The target is holo-[acyl-carrier-protein] synthase from Burkholderiales.

Target sequence: MMIYPAKPAGIAGIGVDLLRLDRIERVYARYGEKFVHRILGPQEINKFRLRSQRDPQRGIRFLATRFAAKEAFSKAIGLGMHSPMTWSRMQTLNEPGGKPCVQLSEPLASWYAERFGKAHISVTDETDTVAAFVVVEALDLAPKNLTEANL

Starting minibinder sequence: METPEEFLARANRRLAAVLATNPTDEGEFMRHFIEYNGFLSEAQEYYAEASALGLLTDPEIVRQFRELAAVLRVEIAKLEKRFNAQ

Structure prediction before any mutation:
């Protein structure tokens, strides 16, 4: 007897980025807050500052993880860092409980919603490196079949 | 520790890869900005360490390090003008 599982969400893209912390640290040391504002979205900037107040190294680590997340996301959607994708329009925030999640701003949010389903993100950091992984689901087209079945 | 020759080979491959892209978009511009600044710092640190260890005995290798740094500084300066204009 063959058992058909519930239809899983299709994968429309995947992106991975691996980044050395010292690369972000050096640019931040030279260009400071101007660099931060060019990369981070508004909610990420708030978190960066809170982490930096406790320990500058925690701030640098946070900045690096968000940089890697944006790179991974840009690859997953197939655009790279080209309009409507920009650094600040994709933020990695945390759900209650700490799970990372993707938040998009316009015009990227509307562009994305027309082409993809849910986005999944994982970020991690080690002593000298950060990594980000993004998977984007295919847009679900199933409603047409349900409409036809009702006829 | 990488030899000076190994470092230069790796650095030149990576530089060639970055130069093969045209940073016409704001996002790609920032990626180049990060990469070139990181490259210059790594090259400067490696050179200082290699010099302290007496590994820089070949004048041609020293010339290649100077050329690498000069290219990176030119590229950084171009990107800095754009970065500061916004």
């Amino acid at each position: 007897m063959m058992i058909y599982p519930a239809k899983p969400a299709g994968i429309a893209g995947i992106g991975v980025d691996l980044l050395r912390l010292d690369r972000i640290e050096r640019v931040y040391a030279r260009y400071g807050e101007k660099f931060v504002h060019r990369i981070l979205g508004p909610q990420e900037i708030n978190k960066f500052r809170l982490r930096s107040q406790r320990d500058p190294q925690r701030g640098i680590r946070f900045l690096a993880t968000r940089f890697a997340a944006k790179e991974a996301f840009s690859k997953a959607i197939g655009l790279g860092m080209h309009s409507p994708m920009t650094w600040s329009r994709m933020q990695t925030l945390n759900e209650p409980g700490g799970k990372p999640c993707v938040q998009l701003s316009e015009p990227l949010a509307s562009w994305y919603a027309e082409r993809f389903g849910k986005a999944h993100i994982s970020v991690t950091d080690e002593t000298d490196t950060v990594a980000a992984f993004v998977v984007v689901e295919a847009l679900d087209l199933a409603p047409k079949n349900l409409t036809e079945a009702n006829l | 520790m990488e030899t000076p020759e190994e470092f230069l080979a790796r650095a030149n491959r990576r530089l060639a890869a970055v130069l093969a892209t045209n940073p016409t978009d704001e996002g790609e511009f920032m990626r180049h900005f990060i990469e070139y600044n990181g490259f210059l710092s790594e090259a400067q640190e490696y050179y200082a360490e290699a010099s302290a260890l007496g590994l820089l005995t070949d004048p041609e290798i020293v010339r290649q390090f100077r050329e690498l740094a000069a290219v990176l500084r030119v590229e950084i300066a171009k990107l800095e003008k754009r970065f500061n204009a916004q």

All structures and binding effects described here were computed, and none was measured.

The G27W variant, set against the starting design, was predicted to be a weaker binder. In the binder's second helix, G27 had made a backbone hydrogen bond to target W87. The mutant could not be placed reliably, which suggested too little room for an indole ring. The starting design remained the running best.

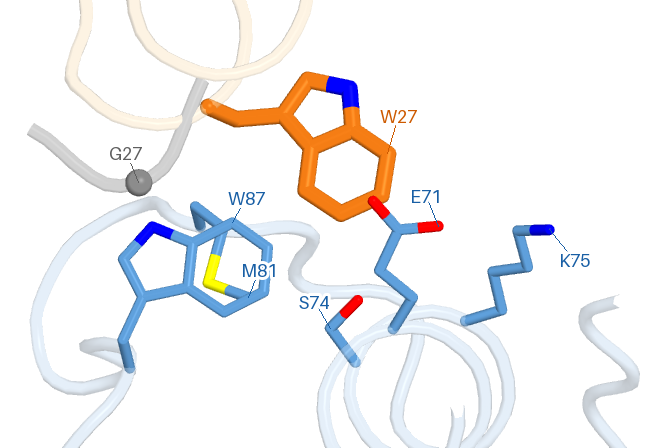
G27W is shown with target E71, S74, K75, M81 and W87, the old residue in gray, the new side chain in orange and the target's residues in blue. Here and below, any dashes link polar atoms that lie close in one sampled model; only those that persist from model to model count as bonds in the text.

For predicted binding, R31H was inconsequential, and it was not kept. In helix 2, R31 had rested against target E71 and formed a salt bridge with it, whereas the shorter histidine only grazed it. That ion pair apparently contributed little overall.

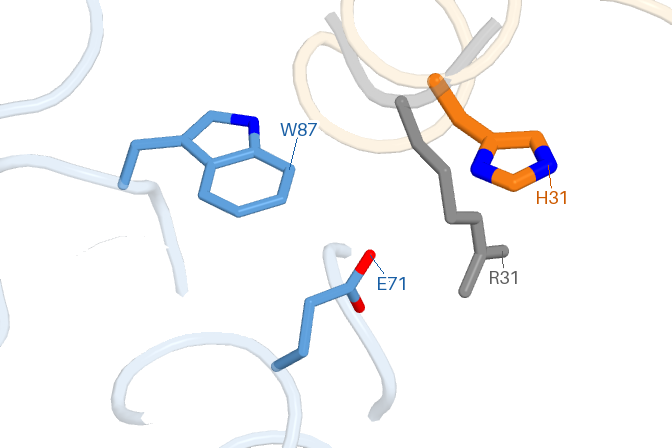
R31H is shown with target E71 and W87.

The E42M variant showed far poorer predicted binding and was dropped. Although close to the target's acidic D22, E42 in helix 2 had formed salt bridges with target R20 and R23. No dependable binding mode emerged with methionine, probably because a neutral side chain could not pair with those arginines.

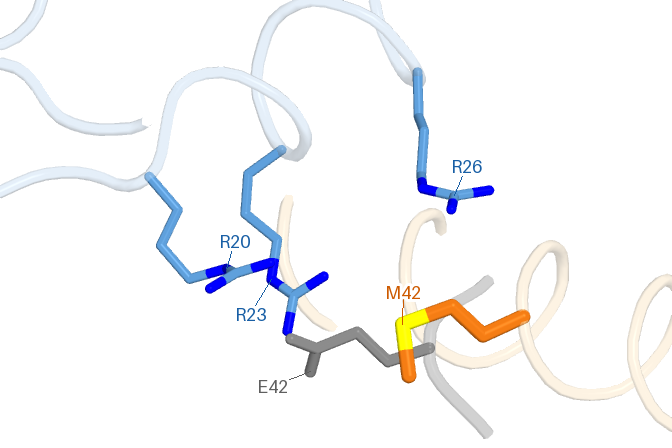
E42M is shown with target R20, R23 and R26.

Compared with the running best, the F83S design was a far weaker binder in the model and was discarded. From helix 3, F83 had nestled against target Y31, K34, F35 and R38, its backbone hydrogen-bonding to K34 and R38. The mutant complex was uncertain, but a small, polar serine would likely have left this patch uncovered.

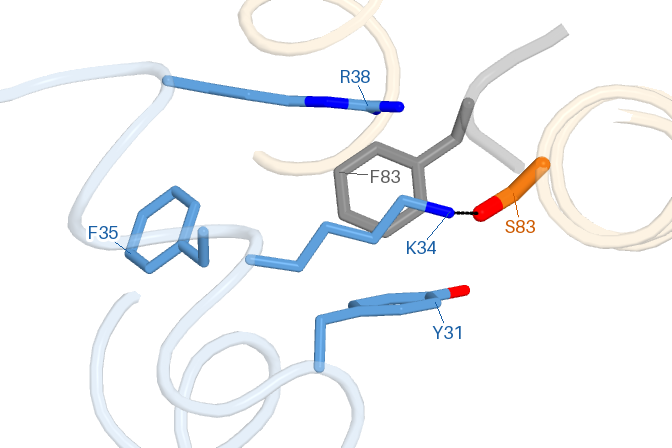
F83S is shown with target Y31, K34, F35 and R38.

For computed binding, F39H made no appreciable difference and was not retained. Neither phenylalanine nor histidine at this helix 2 position kept a consistent contact with the target, so exchanging the rings had no evident interaction to add or remove.

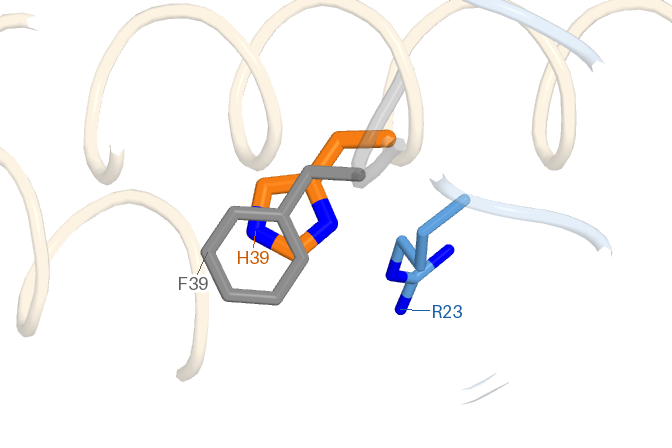
F39H is shown with target R23.

The N37F design showed essentially unchanged predicted binding and was set aside. In helix 2, N37 had touched target V27 and hydrogen-bonded to target R30. Phenylalanine lay against both of these and target Y31, so added packing may have offset the lost hydrogen bond.

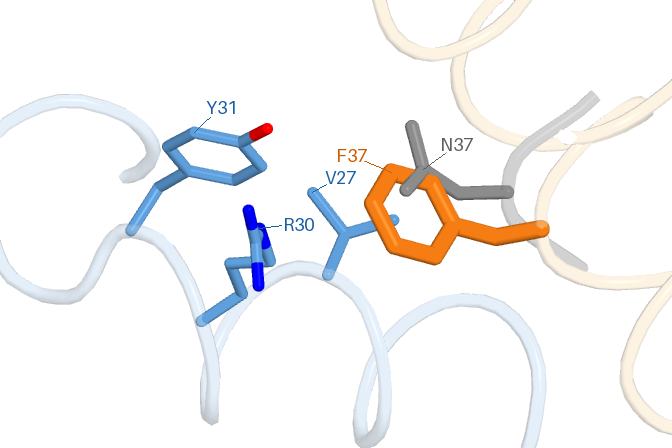
N37F is shown with target V27, R30 and Y31.

The Q86R variant was modelled as an equivalent binder to the running best, which stayed in place. The binder's terminal Q86 had hydrogen-bonded to target R38. Arginine instead leaned against R38, bringing two positive charges together. A mobile chain end may have made this tolerable.

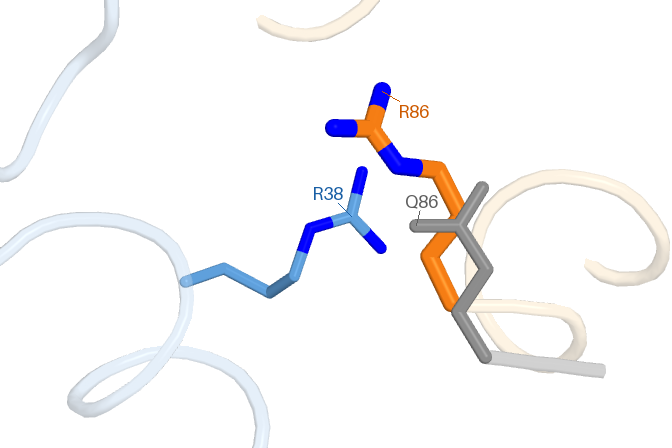
Q86R is shown with target R38.

For predicted binding to the target, E26D was beneficial, and this design became the running best. Both acids formed a salt bridge from the start of helix 2 to target R38, so the contacts did not explain the gain. Aspartate, one methylene shorter, may have given up less freedom of motion in making the same pair.

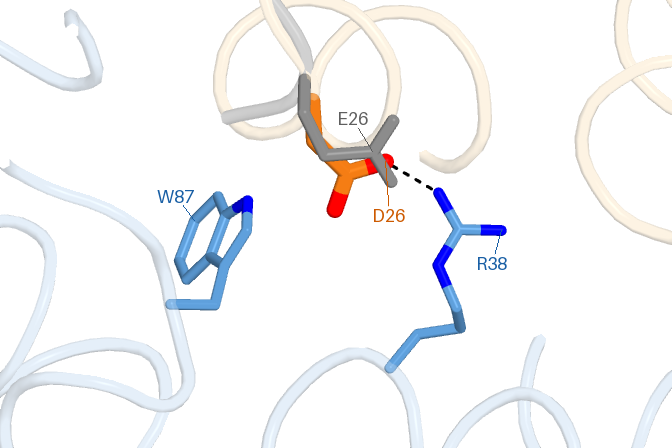
E26D is shown with target R38 and W87.

The F33Y variant, built on the E26D design, showed much poorer computed binding and was rejected. F33 in helix 2 had packed against target V27 and Y31, and with tyrosine the binder had no convincing placement. The added hydroxyl may have been crowded, or buried without a hydrogen-bonding partner.

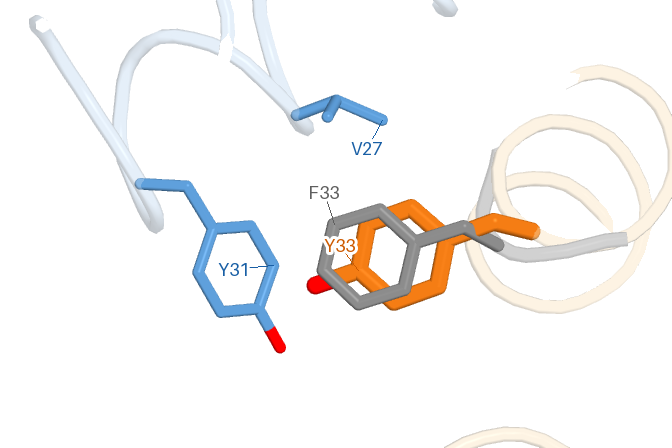
F33Y is shown with target V27 and Y31.

Set against the running best, the D26W design was predicted to bind far more weakly and was not kept. It removed the charge that had paired with target R38, and its position on the target was unresolved. Either the lost salt bridge or the bulk of tryptophan could have been responsible.

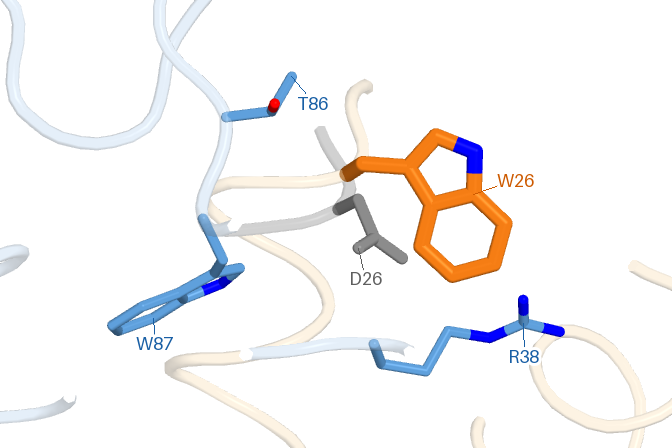
D26W is shown with target R38, T86 and W87.

For modelled binding, M30E was very harmful, so methionine stayed. From helix 2, M30 had fitted among target F35, R38, I39 and W87, a largely hydrophobic group. Glutamate gave no trustworthy complex. Burying a carboxylate there probably cost more than any pairing with R38 could repay.

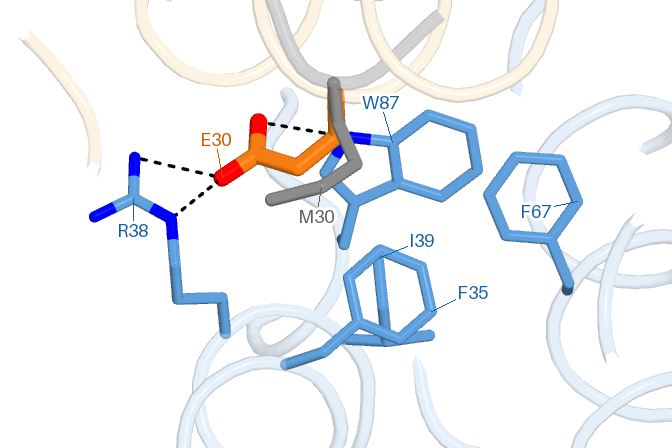
M30E is shown with target F35, R38, I39, F67 and W87.

The F83I variant showed far poorer predicted binding and was dropped. In the running best, F83 still covered target Y31, K34, F35 and R38, while the mutant could not be positioned with confidence. Hydrophobicity alone seemed insufficient, perhaps because a short, branched side chain could not match the reach and flat face of the ring.

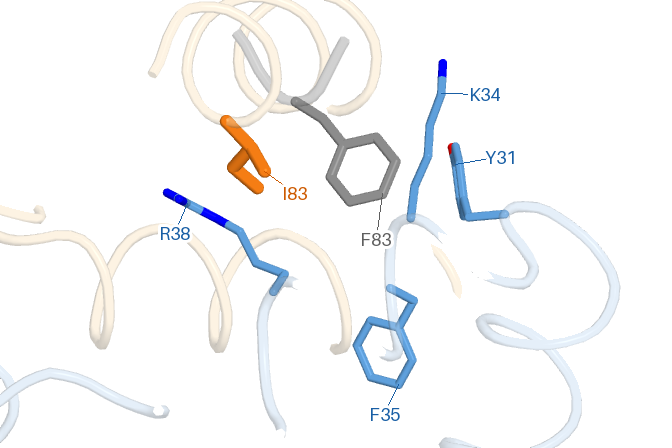
F83I is shown with target Y31, K34, F35 and R38.

The F83E design was computed to be a much weaker binder than the running best and was discarded. Glutamate might in principle have paired with target K34 or R38, but no reliable arrangement appeared. Together with serine and isoleucine, it pointed to the packing of the phenyl ring as what mattered here.

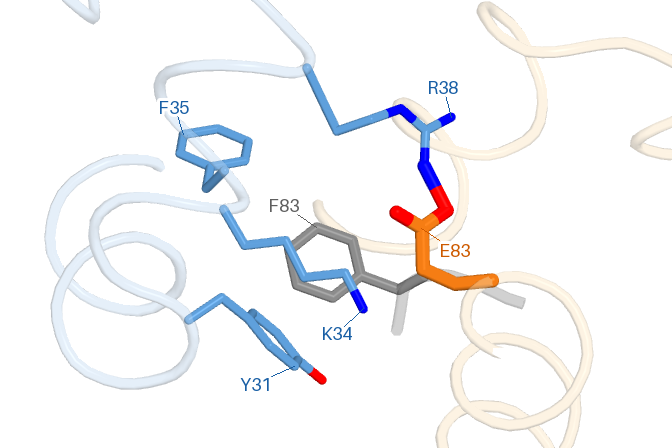
F83E is shown with target Y31, K34, F35 and R38.

For predicted binding, E80N was harmful and was not carried forward. In the running best, E80 of helix 3 formed a salt bridge with target R30, and it both touched and hydrogen-bonded to target Y31. Asparagine preserved the Y31 contacts but lost the bridge, suggesting that negative charge was useful near this basic part of the target.

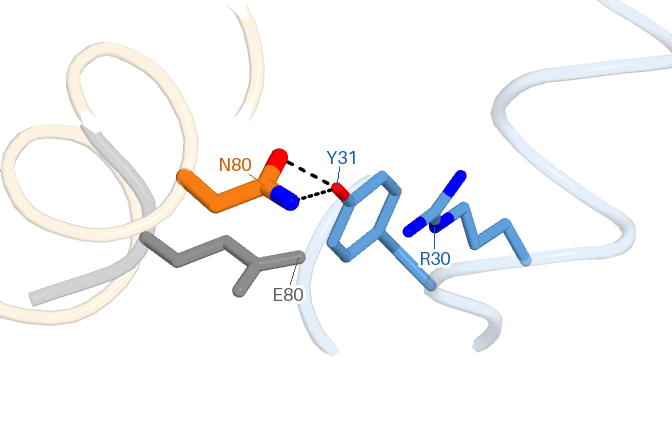
E80N is shown with target R30 and Y31.

The D26M variant showed much poorer modelled binding, and aspartate was retained. Methionine could not replace the salt bridge to target R38, and the complex was poorly defined. Since a flexible neutral side chain fared badly, as rigid tryptophan had, the missing charge was a plausible common cause, although both were also larger than aspartate.

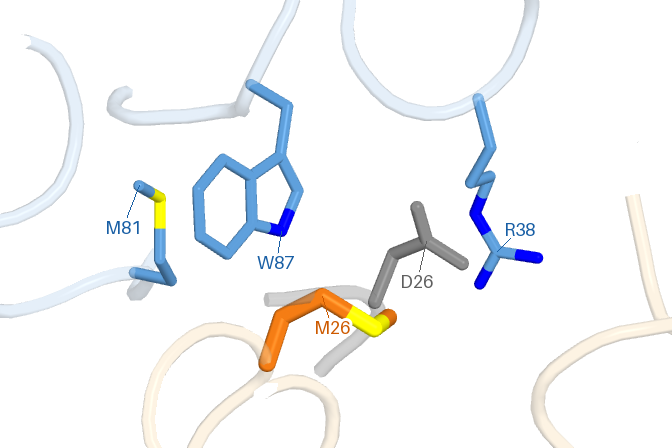
D26M is shown with target R38, M81 and W87.

Set against the running best, the E45K design was predicted to bind about equally well and was not adopted. E45 in helix 2 had formed a salt bridge with target R26, whereas lysine made no lasting contact. This pair was probably peripheral, with room for lysine to turn toward solvent.

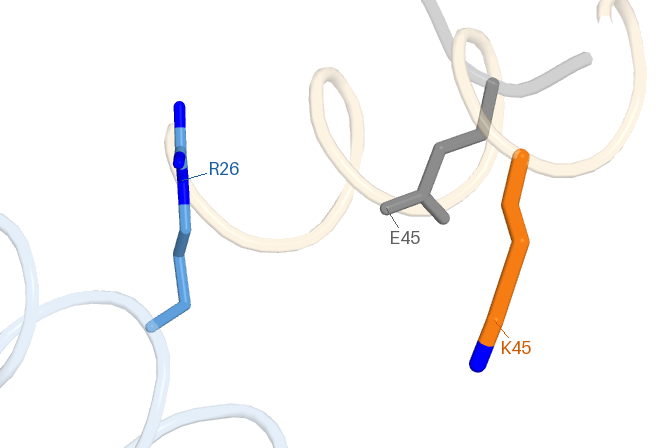
E45K is shown with target R26.

For computed binding, F39L was highly beneficial, and it joined E26D in the running best. F39 had made no persistent target contact, and leucine only brushed target R23. Elsewhere, binder E80 lost its salt bridge to target R30, while binder E42 and R82 came near the like charges of target D22 and R38, respectively. These contacts did not explain the gain. Because histidine had changed little, replacing a ring with an aliphatic side chain may have let helix 2 settle more favorably.

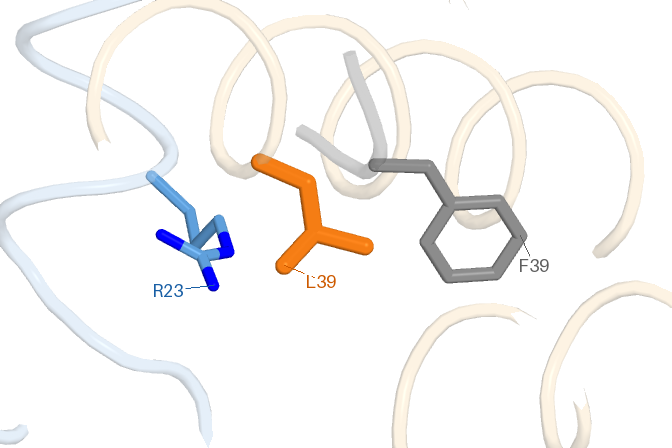
F39L is shown with target R23.

The R14E variant showed better predicted binding and became the running best. R14 in helix 1 had sat near the like charge of target R23 in the starting design, though it held no steady target contact in the F39L design. Glutamate formed salt bridges with target R20 and R23, and binder S41 gained a hydrogen bond to target R26. A better charge match with these arginines was the likely reason.

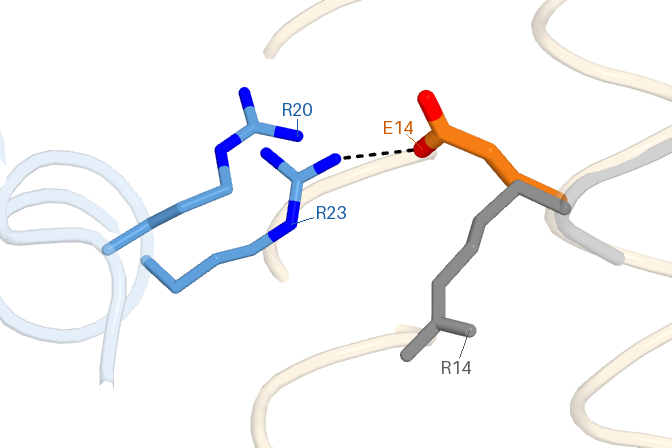
R14E is shown with target R20 and R23.

The best design overall carried R14E, E26D and F39L. It was predicted to bind far better than the starting design, and its interface was modelled with confidence.

Final sequence: METPEEFLARANRELAAVLATNPTDDGEFMRHFIEYNGLLSEAQEYYAEASALGLLTDPEIVRQFRELAAVLRVEIAKLEKRFNAQ

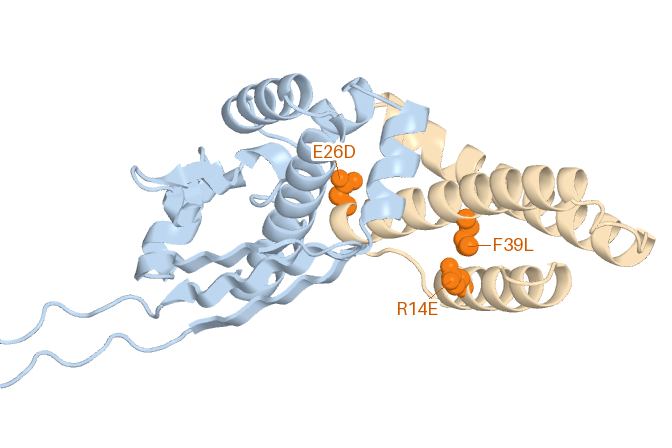
The whole final complex is shown with the target in pale blue, the binder in pale orange and the side chains of R14E, E26D and F39L as orange spheres.

Against this target, the predictions favored a closely fitted hydrophobic center flanked by acidic side chains. In the final design, binder M30 sat among target F35, R38, I39, F67 and W87, binder F33 lay against target V27 and Y31, and binder F83 covered target Y31, K34, F35 and R38. Binder I34 also belonged to this center but was never varied. Around it, the preferred binder residues were a short aspartate at 26 facing target R38, glutamates at 14 and 42 near target R20 and R23, and glutamate at 80 beside target Y31. Leucine was strongly favored at binder position 39 despite making little direct contact.

The binder tolerated the mutations tried at 31, 37, 45 and 86, so not every modelled salt bridge or hydrogen bond needed preserving. The predictions argued against a bulky residue in place of binder G27, an acid at 30, a ring hydroxyl at 33, loss of the aromatic ring at 83, and neutral replacements for the acids at 26, 42 and 80.